# Mutating an antibody Fv against a YhcH/YjgK/YiaL family protein

The target, from Hymenobacteraceae: MILDKLANAHRYTCLHPLFEQAFQYLQETDLATEPNGVHEINGKQLFAIVSEGKGVSKQEAKLEVHRKYIDIQFVISGTDHMGWKDLAMCSVPNDPYTEERDAAFFPDKTDNWFNVPAGSFTIFYPDDAHAAMITEEVVRKVVLKIAVK

The starting Fv: VH: EVQLQESGPSLVKPSQTLSLTCSVTGDSITSKSWSWIRKFPGNKLEYMGYILLYGSAYYHPSLKSRISITRDTSKNQYYLQLNSVTTEDTATYYCARGLPAYWGQGTSVTVSS VL: DIVLTQSPATLSVTPGDSVSLSCRASQSVDQLLHWYQQKSHESPRLLIKYAKNLQSGIPSRFSGSGSGTDFTLSINSVETEDFGMYFCQQNNSSSRTFGGGTKLEIK

Structure prediction before any mutation:
Amino acid sequence: MILDKLANAHRYTCLHPLFEQAFQYLQETDLATEPNGVHEINGKQLFAIVSEGKGVSKQEAKLEVHRKYIDIQFVISGTDHMGWKDLAMCSVPNDPYTEERDAAFFPDKTDNWFNVPAGSFTIFYPDDAHAAMITEEVVRKVVLKIAVK
Amino acid sequence: EVQLQESGPSLVKPSQTLSLTCSVTGDSITSKSWSWIRKFPGNKLEYMGYILLYGSAYYHPSLKSRISITRDTSKNQYYLQLNSVTTEDTATYYCARGLPAYWGQGTSVTVSS
Amino acid sequence: DIVLTQSPATLSVTPGDSVSLSCRASQSVDQLLHWYQQKSHESPRLLIKYAKNLQSGIPSRFSGSGSGTDFTLSINSVETEDFGMYFCQQNNSSSRTFGGGTKLEIK
């Protein structure tokens, strides 16, 4: 997993053919006024999910993974509290993977928590089990979905 | 509300350097990408270049030997420098933010002896 | 450089007509294609981004479609304020280019 500021995004463009387009979207779009919902950037290969709202408590938090997509999660306003765990250290999912949602969920807990302030992003690969939106405050964010292939 | 305003000379002699300033209000120049675009007589647009959040600049290949885009974050301004101008550089010059989604008013520059 | 070819060069219509403007790229630009309007004595205005996403504040009579090399801007029921120049533009890496434009004029 990666945690960094948008100003440092150039460090990571070599990691995937579509990361340059993904970070270009974040740098060039007026995200403060971008409507909530799904925005296609490059078909099903790269799209954005813009959302604004409150999250859940740590007790309610669930670790999730995705198989078809890499997540770049960028915080527009507020602070997102996220958790991380290596998928290899997770138990059997209590909510198994389905193709339709591209997700599985795990009962496991993690000791790896961090704050993601406005202007910062995380990158989660398929083997990065993660929880996000662990907050009682309103957070506005973008989740970019980038096809693994 | 973001606003962009171009400033600089309206007349430049051939072989001189054209220098333009874009003054930005309502946003920080370190938060987005910023561009210089020009419109020639005959309504043709050229994307001259842009500067990214980390300060790297990118230029149209036909211009890269004589163009420079720089910024001063303390003044919230960015600049166009175009060396060795000819009459073919006569255009309206725009500064712009993002895709670009926001454009300045444009400044008309004539290159003539 | 990626060349963007717009057609037609000029399109003469009556208000209320529906129209389509074409932009063809010399090589794939994926969906990194944007549409702008420029009226006389005004700065360009972004209409459509990433081929099909309507920019905030732009009327819903504007729409975009396409990917790869073939792109279309559609205006459903042209209004008198829609007359002017229309440009497509691609942001594929550091090489960014504009099309030659289509002039939309009153018949």

The site includes target H10, the mostly helical stretch from Q21 to E34, and a strand around E40 to N42. Binder residues are marked VH or VL and numbered sequentially along each chain; all others belong to the target. Every structure and outcome here is a prediction, and real binding may differ. Each mutant is made from, and compared with, the best design so far.

## VH Y102F + VL Y50K

Is binding preserved, improved or reduced by these mutations? It is predicted to fall sharply, with no reliable pose. In CDR-H3, VH Y102 loses the group that likely hydrogen-bonds to target D30. In CDR-L2, VL Y50 packed on Y25 and I41, a hydrophobic patch that probably suits lysine poorly.

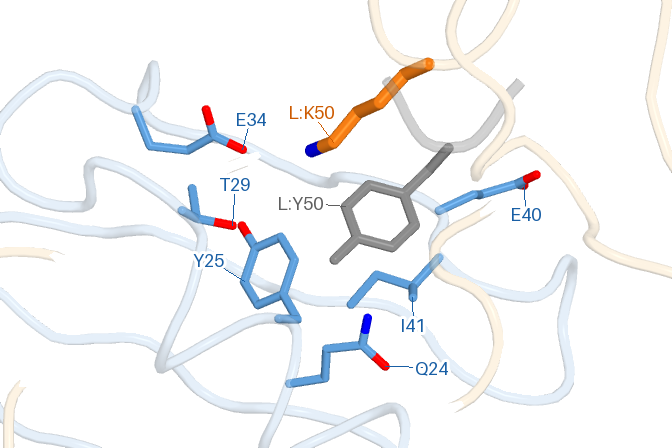
VL Y50K near target Y25 and I41, with the old side chain gray, the new one orange and target residues blue. Dashes in these pictures mark polar contacts in a single prediction; the discussion ignores those that don't recur across predictions.

## VH S33Y + VL R96L

Could you tell me whether this pair is likely to hurt the interaction? Yes, severely, and the model cannot place the Fv confidently. Target E28 had a hydrogen bond from VH S33 (CDR-H1) and a salt bridge from VL R96 (CDR-L3). Replacing both may strand its charge.

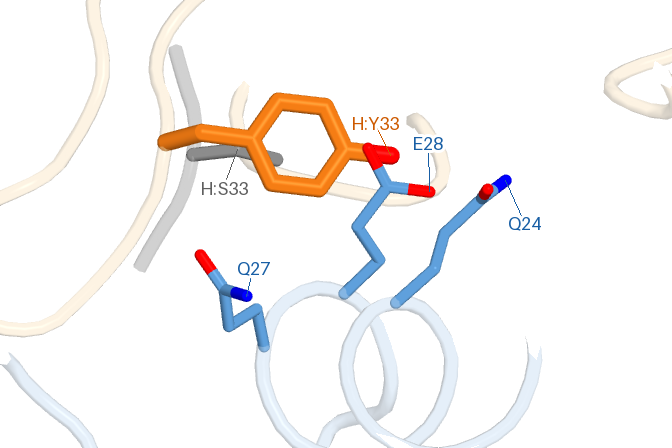
VH S33Y laid onto the earlier pose, near target Q27 and E28.

## VH G98A + VH Y102L

Do these CDR-H3 mutations strengthen the hold? No, predicted binding stays roughly where it was, so neither is kept. VH A98 packs on E28, which glycine only grazed, while VH L102 gives up the contacts with target D30 and VH L53 slips off A7. Gains and losses may cancel, but the tyrosine is evidently dispensable here.

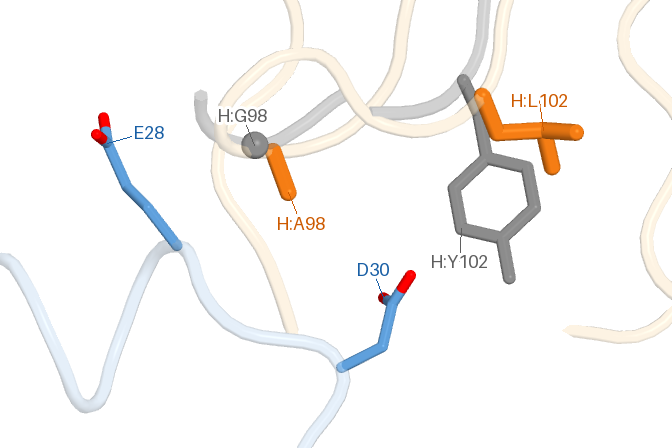
VH G98A + VH Y102L near target E28 and D30.

## VL D30I + VL Q31I

Does this pair improve recognition? No, predicted recognition is far worse, and the pose becomes uncertain. In CDR-L1, VL D30 hydrogen-bonded to Q21, and VL Q31 to E40 and the G43 backbone. Isoleucine side chains can make none of these bonds.

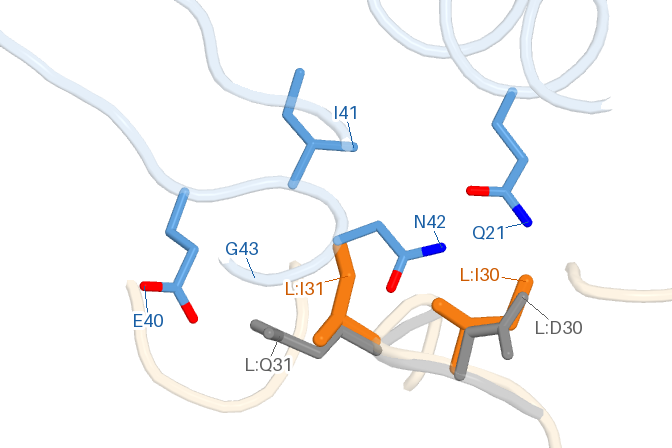
VL D30I + VL Q31I laid onto the earlier pose, near target Q21, E40 and N42.

## VH S33G + VL N53G

Should I worry that these will wreck binding? Yes, it is predicted to worsen greatly, leaving no dependable pose. The glycines remove the side chains that hydrogen-bonded to E28 (VH S33) and the E40 backbone (VL N53, in CDR-L2), and may also loosen both loops.

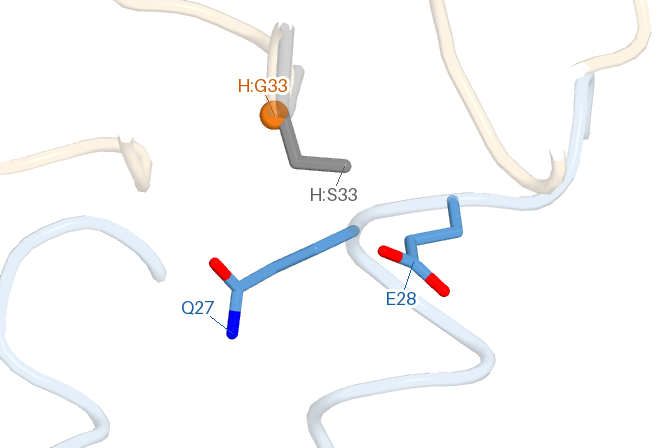
VH S33G laid onto the earlier pose, near target Q27 and E28.

## VH S33T + VL Y50F

Is binding preserved, improved or reduced? It is predicted to improve greatly, and both mutations are carried forward. VH T33 keeps the E28 hydrogen bond, packs on that residue and adds a backbone-to-backbone bond with Q27. VL F50 still packs on Y25 and I41. The new contacts suggest that threonine's extra methyl helps, though the mutations are not tested separately.

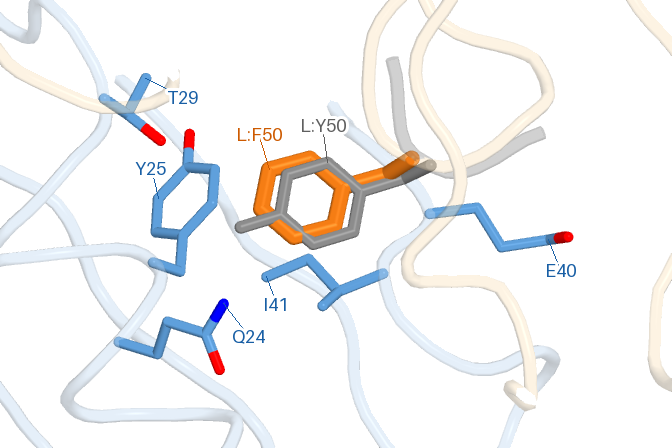
VL Y50F near target Y25 and I41.

## VL L32F + VL K52D

Is this pair likely to hurt the interaction? Yes, badly, with no trustworthy pose predicted. VL K52 in CDR-L2 formed a salt bridge with E40, which aspartate would repel. VL L32 in CDR-L1 packed on Q21, where a ring may be too bulky.

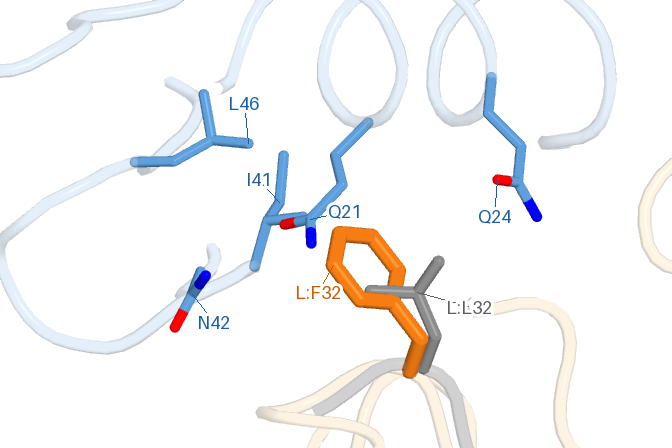
VL L32F laid onto the earlier pose, near target Q21 and Q24.

## VL D30G + VL F50Y

Do these strengthen the hold? No, predicted binding gets much weaker. VL G30 loses the Q21 hydrogen bond and only brushes N42, while VL Q31 stops packing on E40. VL Y50 covers the same residues as phenylalanine, so the contacts point toward the glycine, although the restored hydroxyl may also cost something.

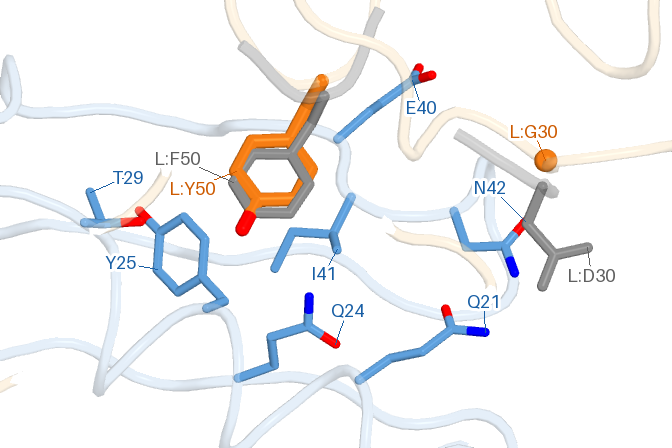
VL D30G + VL F50Y near target Q21, Y25, I41 and N42.

## VH Y54D + VL N92F

Does this pair improve recognition? Yes, predicted recognition improves, and both are kept. In CDR-H2, VH Y54 only packed on H10; aspartate also hydrogen-bonds to it, a natural pairing with histidine. VL F92 in CDR-L3 just reaches Q21, where asparagine had no steady contact. Elsewhere, VH K32 gains packing on E28 and VL D30 a bond to N42.

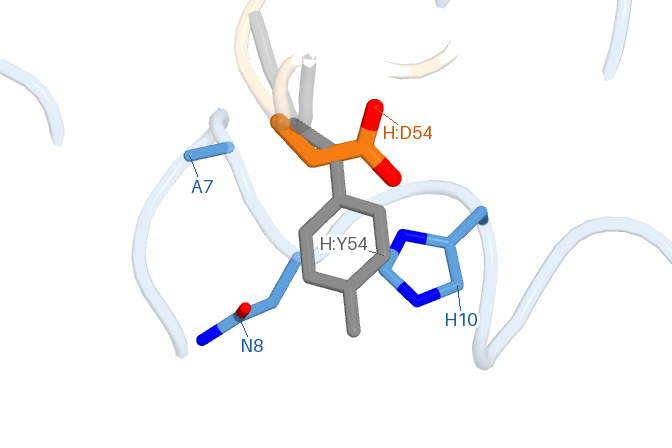
VH Y54D near target H10.

## VH T33S + VL D30E

Might these wreck binding? It is predicted to worsen. VL E30 keeps the bonds to Q21 and N42. VH S33 still holds E28 but loses the backbone bond to Q27, and neighboring VH K32 stops packing on both. Threonine's branched side chain may therefore help seat CDR-H1.

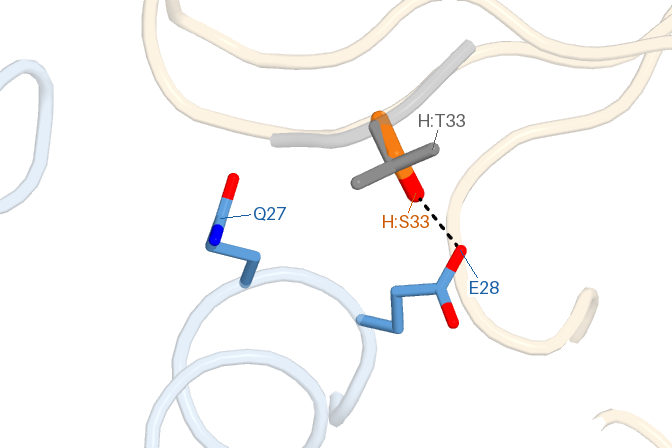
VH T33S near target Q27 and E28.

## VH D54Y + VL N53Q

Is binding preserved, improved or reduced? The model expects a steep reduction and finds no convincing pose. The reversion removes the aspartate that bonds to H10, while VL Q53, one carbon longer than asparagine, may overshoot the E40 backbone.

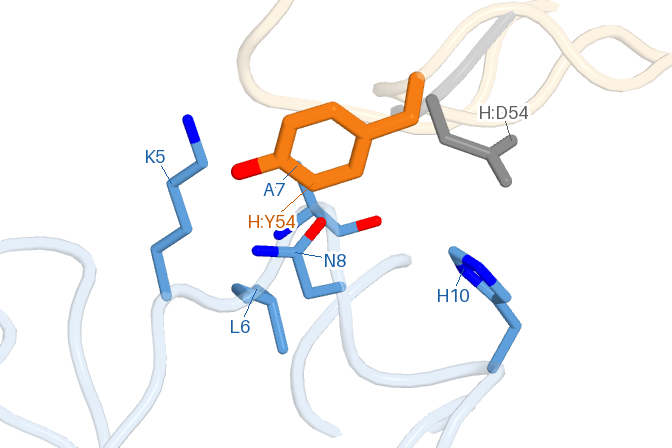
VH D54Y laid onto the earlier pose, near target H10.

## VH L99E + VL N91D

Would this pair hurt the interaction? Yes, a large loss is predicted, with the pose unresolved. VH L99 in CDR-H3 packed on E28 and shared a backbone bond with it; VL N91 in CDR-L3 bonded to Q24 through its own backbone. Adding acids near target E28 and D30 probably causes repulsion.

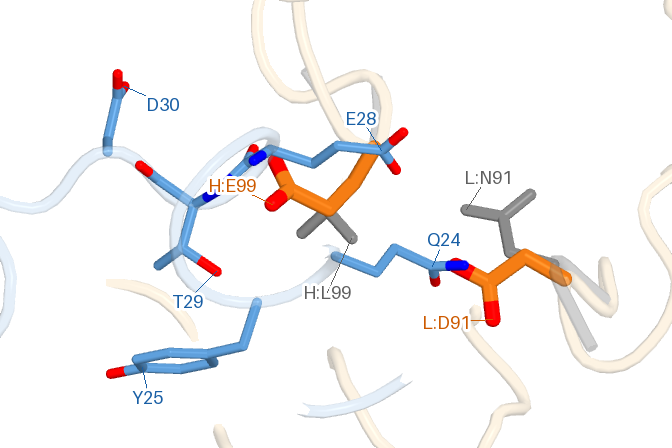
VH L99E + VL N91D laid onto the earlier pose, near target Q24, E28 and D30.

## VH L53W + VH A101H

Do these strengthen the hold? No, predicted binding gets weaker. In CDR-H2, VH W53 gains a bond to the A7 backbone but leaves L6. In CDR-H3, VH H101 bonds to the E28 backbone and packs on target T29 and D30, whereas alanine only grazed the latter. However, VH K32 loses its packing on Q27 and E28, and VH T33 its Q27 bond. The added bulk may displace CDR-H1.

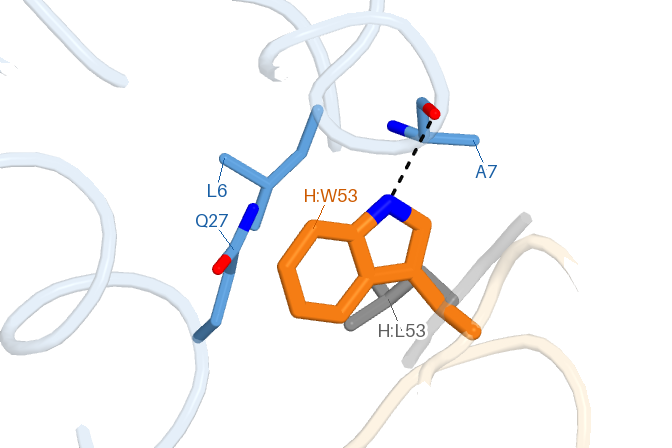
VH L53W near target L6, A7 and Q27.

## VH D54Y + VL L32Q

Does this pair improve recognition? No, predicted recognition worsens. VL Q32 still packs on Q21 and adds a bond to Q24, but VH Y54 loses the H10 bond and VH K32 its packing on E28. Both mutants restoring this tyrosine fare worse, which suggests that aspartate matters.

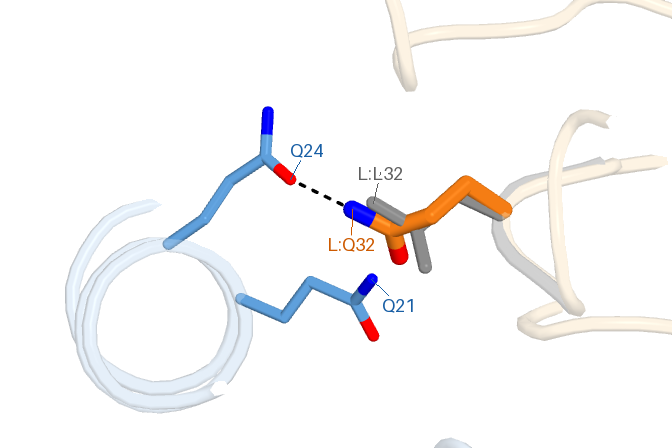
VL L32Q near target Q21 and Q24.

## VH W34L + VL N91T

Should I worry about these? No, they are predicted to enhance binding, and both are kept. VL T91 retains its backbone bond to Q24 and adds another, presumably through its hydroxyl. VH position 34 in CDR-H1 has no steady target contact before or after, so any effect would be indirect. The gain comes despite VH R97 losing its salt bridge to target D30.

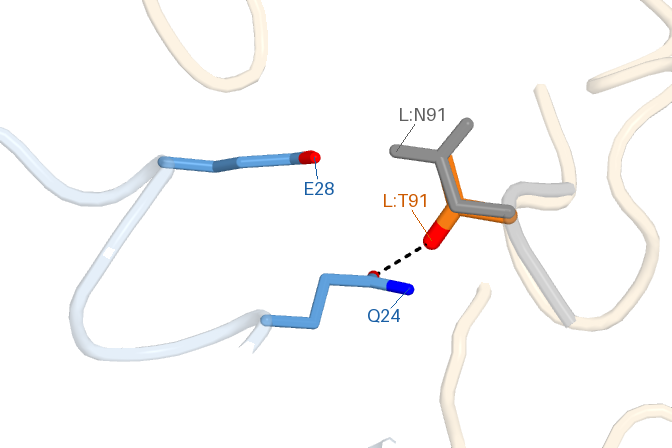
VL N91T near target Q24 and E28.

## VH T33Y + VH D54P

Is binding preserved, improved or reduced? It is predicted to drop heavily. VH Y33 packs on Q27 and E28 but bonds to neither, and VH K32 loses its contacts with L26, Q27 and E28. The ring probably crowds the loop away. VH P54 also lets go of H10.

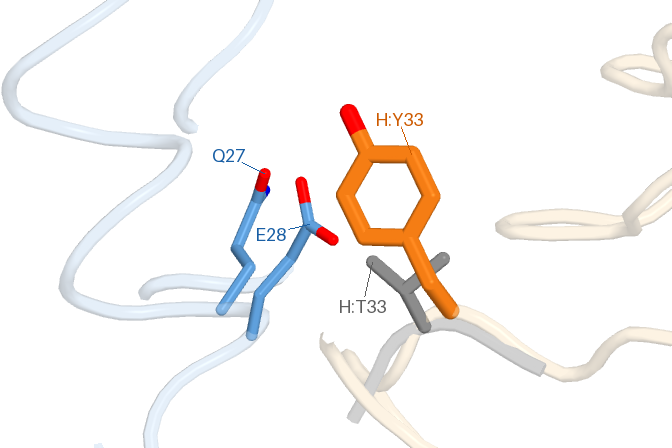
VH T33Y near target Q27 and E28.

## VL D30Y + VL R96Y

Are these likely to hurt the interaction? Yes, the model expects serious harm. VL Y30 gives up the bonds to Q21 and N42. VL Y96 hydrogen-bonds to Q24 and E28 but cannot replace arginine's charge. VH T33 also loses its E28 bond, and new VH K32 packing on T29 seems poor compensation.

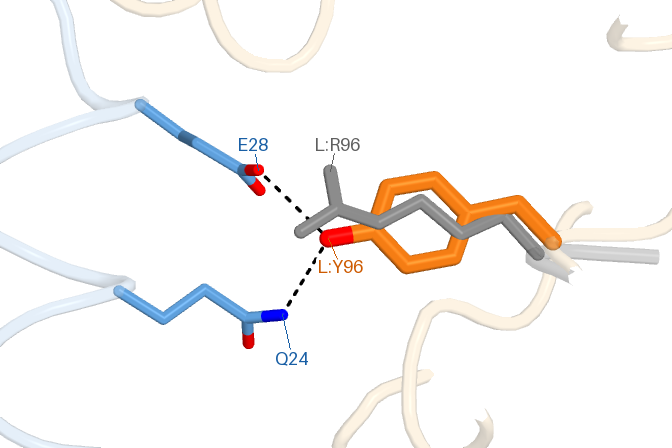
VL R96Y near target Q24 and E28.

## The best design

The best design carries VH S33T + VH W34L + VH Y54D + VL Y50F + VL N91T + VL N92F. It is predicted to bind far better than the start, with a confidently modelled interface.

Its sequence: VH: EVQLQESGPSLVKPSQTLSLTCSVTGDSITSKTLSWIRKFPGNKLEYMGYILLDGSAYYHPSLKSRISITRDTSKNQYYLQLNSVTTEDTATYYCARGLPAYWGQGTSVTVSS VL: DIVLTQSPATLSVTPGDSVSLSCRASQSVDQLLHWYQQKSHESPRLLIKFAKNLQSGIPSRFSGSGSGTDFTLSINSVETEDFGMYFCQQTFSSSRTFGGGTKLEIK

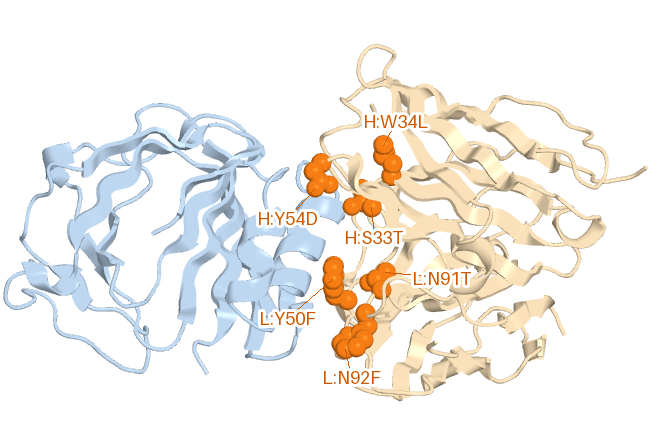
The final complex, with the target pale blue, the binder pale orange and mutated side chains as orange spheres.

## What this target wants

Because the mutations come in pairs, preferences at single positions are inferences. The predictions favor surrounding target E28 with a small branched hydroxyl residue at VH 33, arginine at VL 96 and leucine at VH 99, with VH K32 lying alongside.

They also favor short polar partners: VH D54 for H10, VL T91 for Q24, VL D30 for Q21 and N42, and VL Q31 and VL N53 for E40. Lysines at VL 49 and VL 52 complement E34 and E40. Nonpolar packing comes from VL F50 on Y25 and I41, VH L53 on L6 and A7, and VL L32 on Q21. The contacts of VH R97 and VH Y102 with target D30 appear more expendable.

The predictions disfavor acids facing E28 or E40, glycine or hydrophobic residues in place of the CDR-L1 hydrogen bonders, and bulk that shifts CDR-H1 away from Q27 and E28.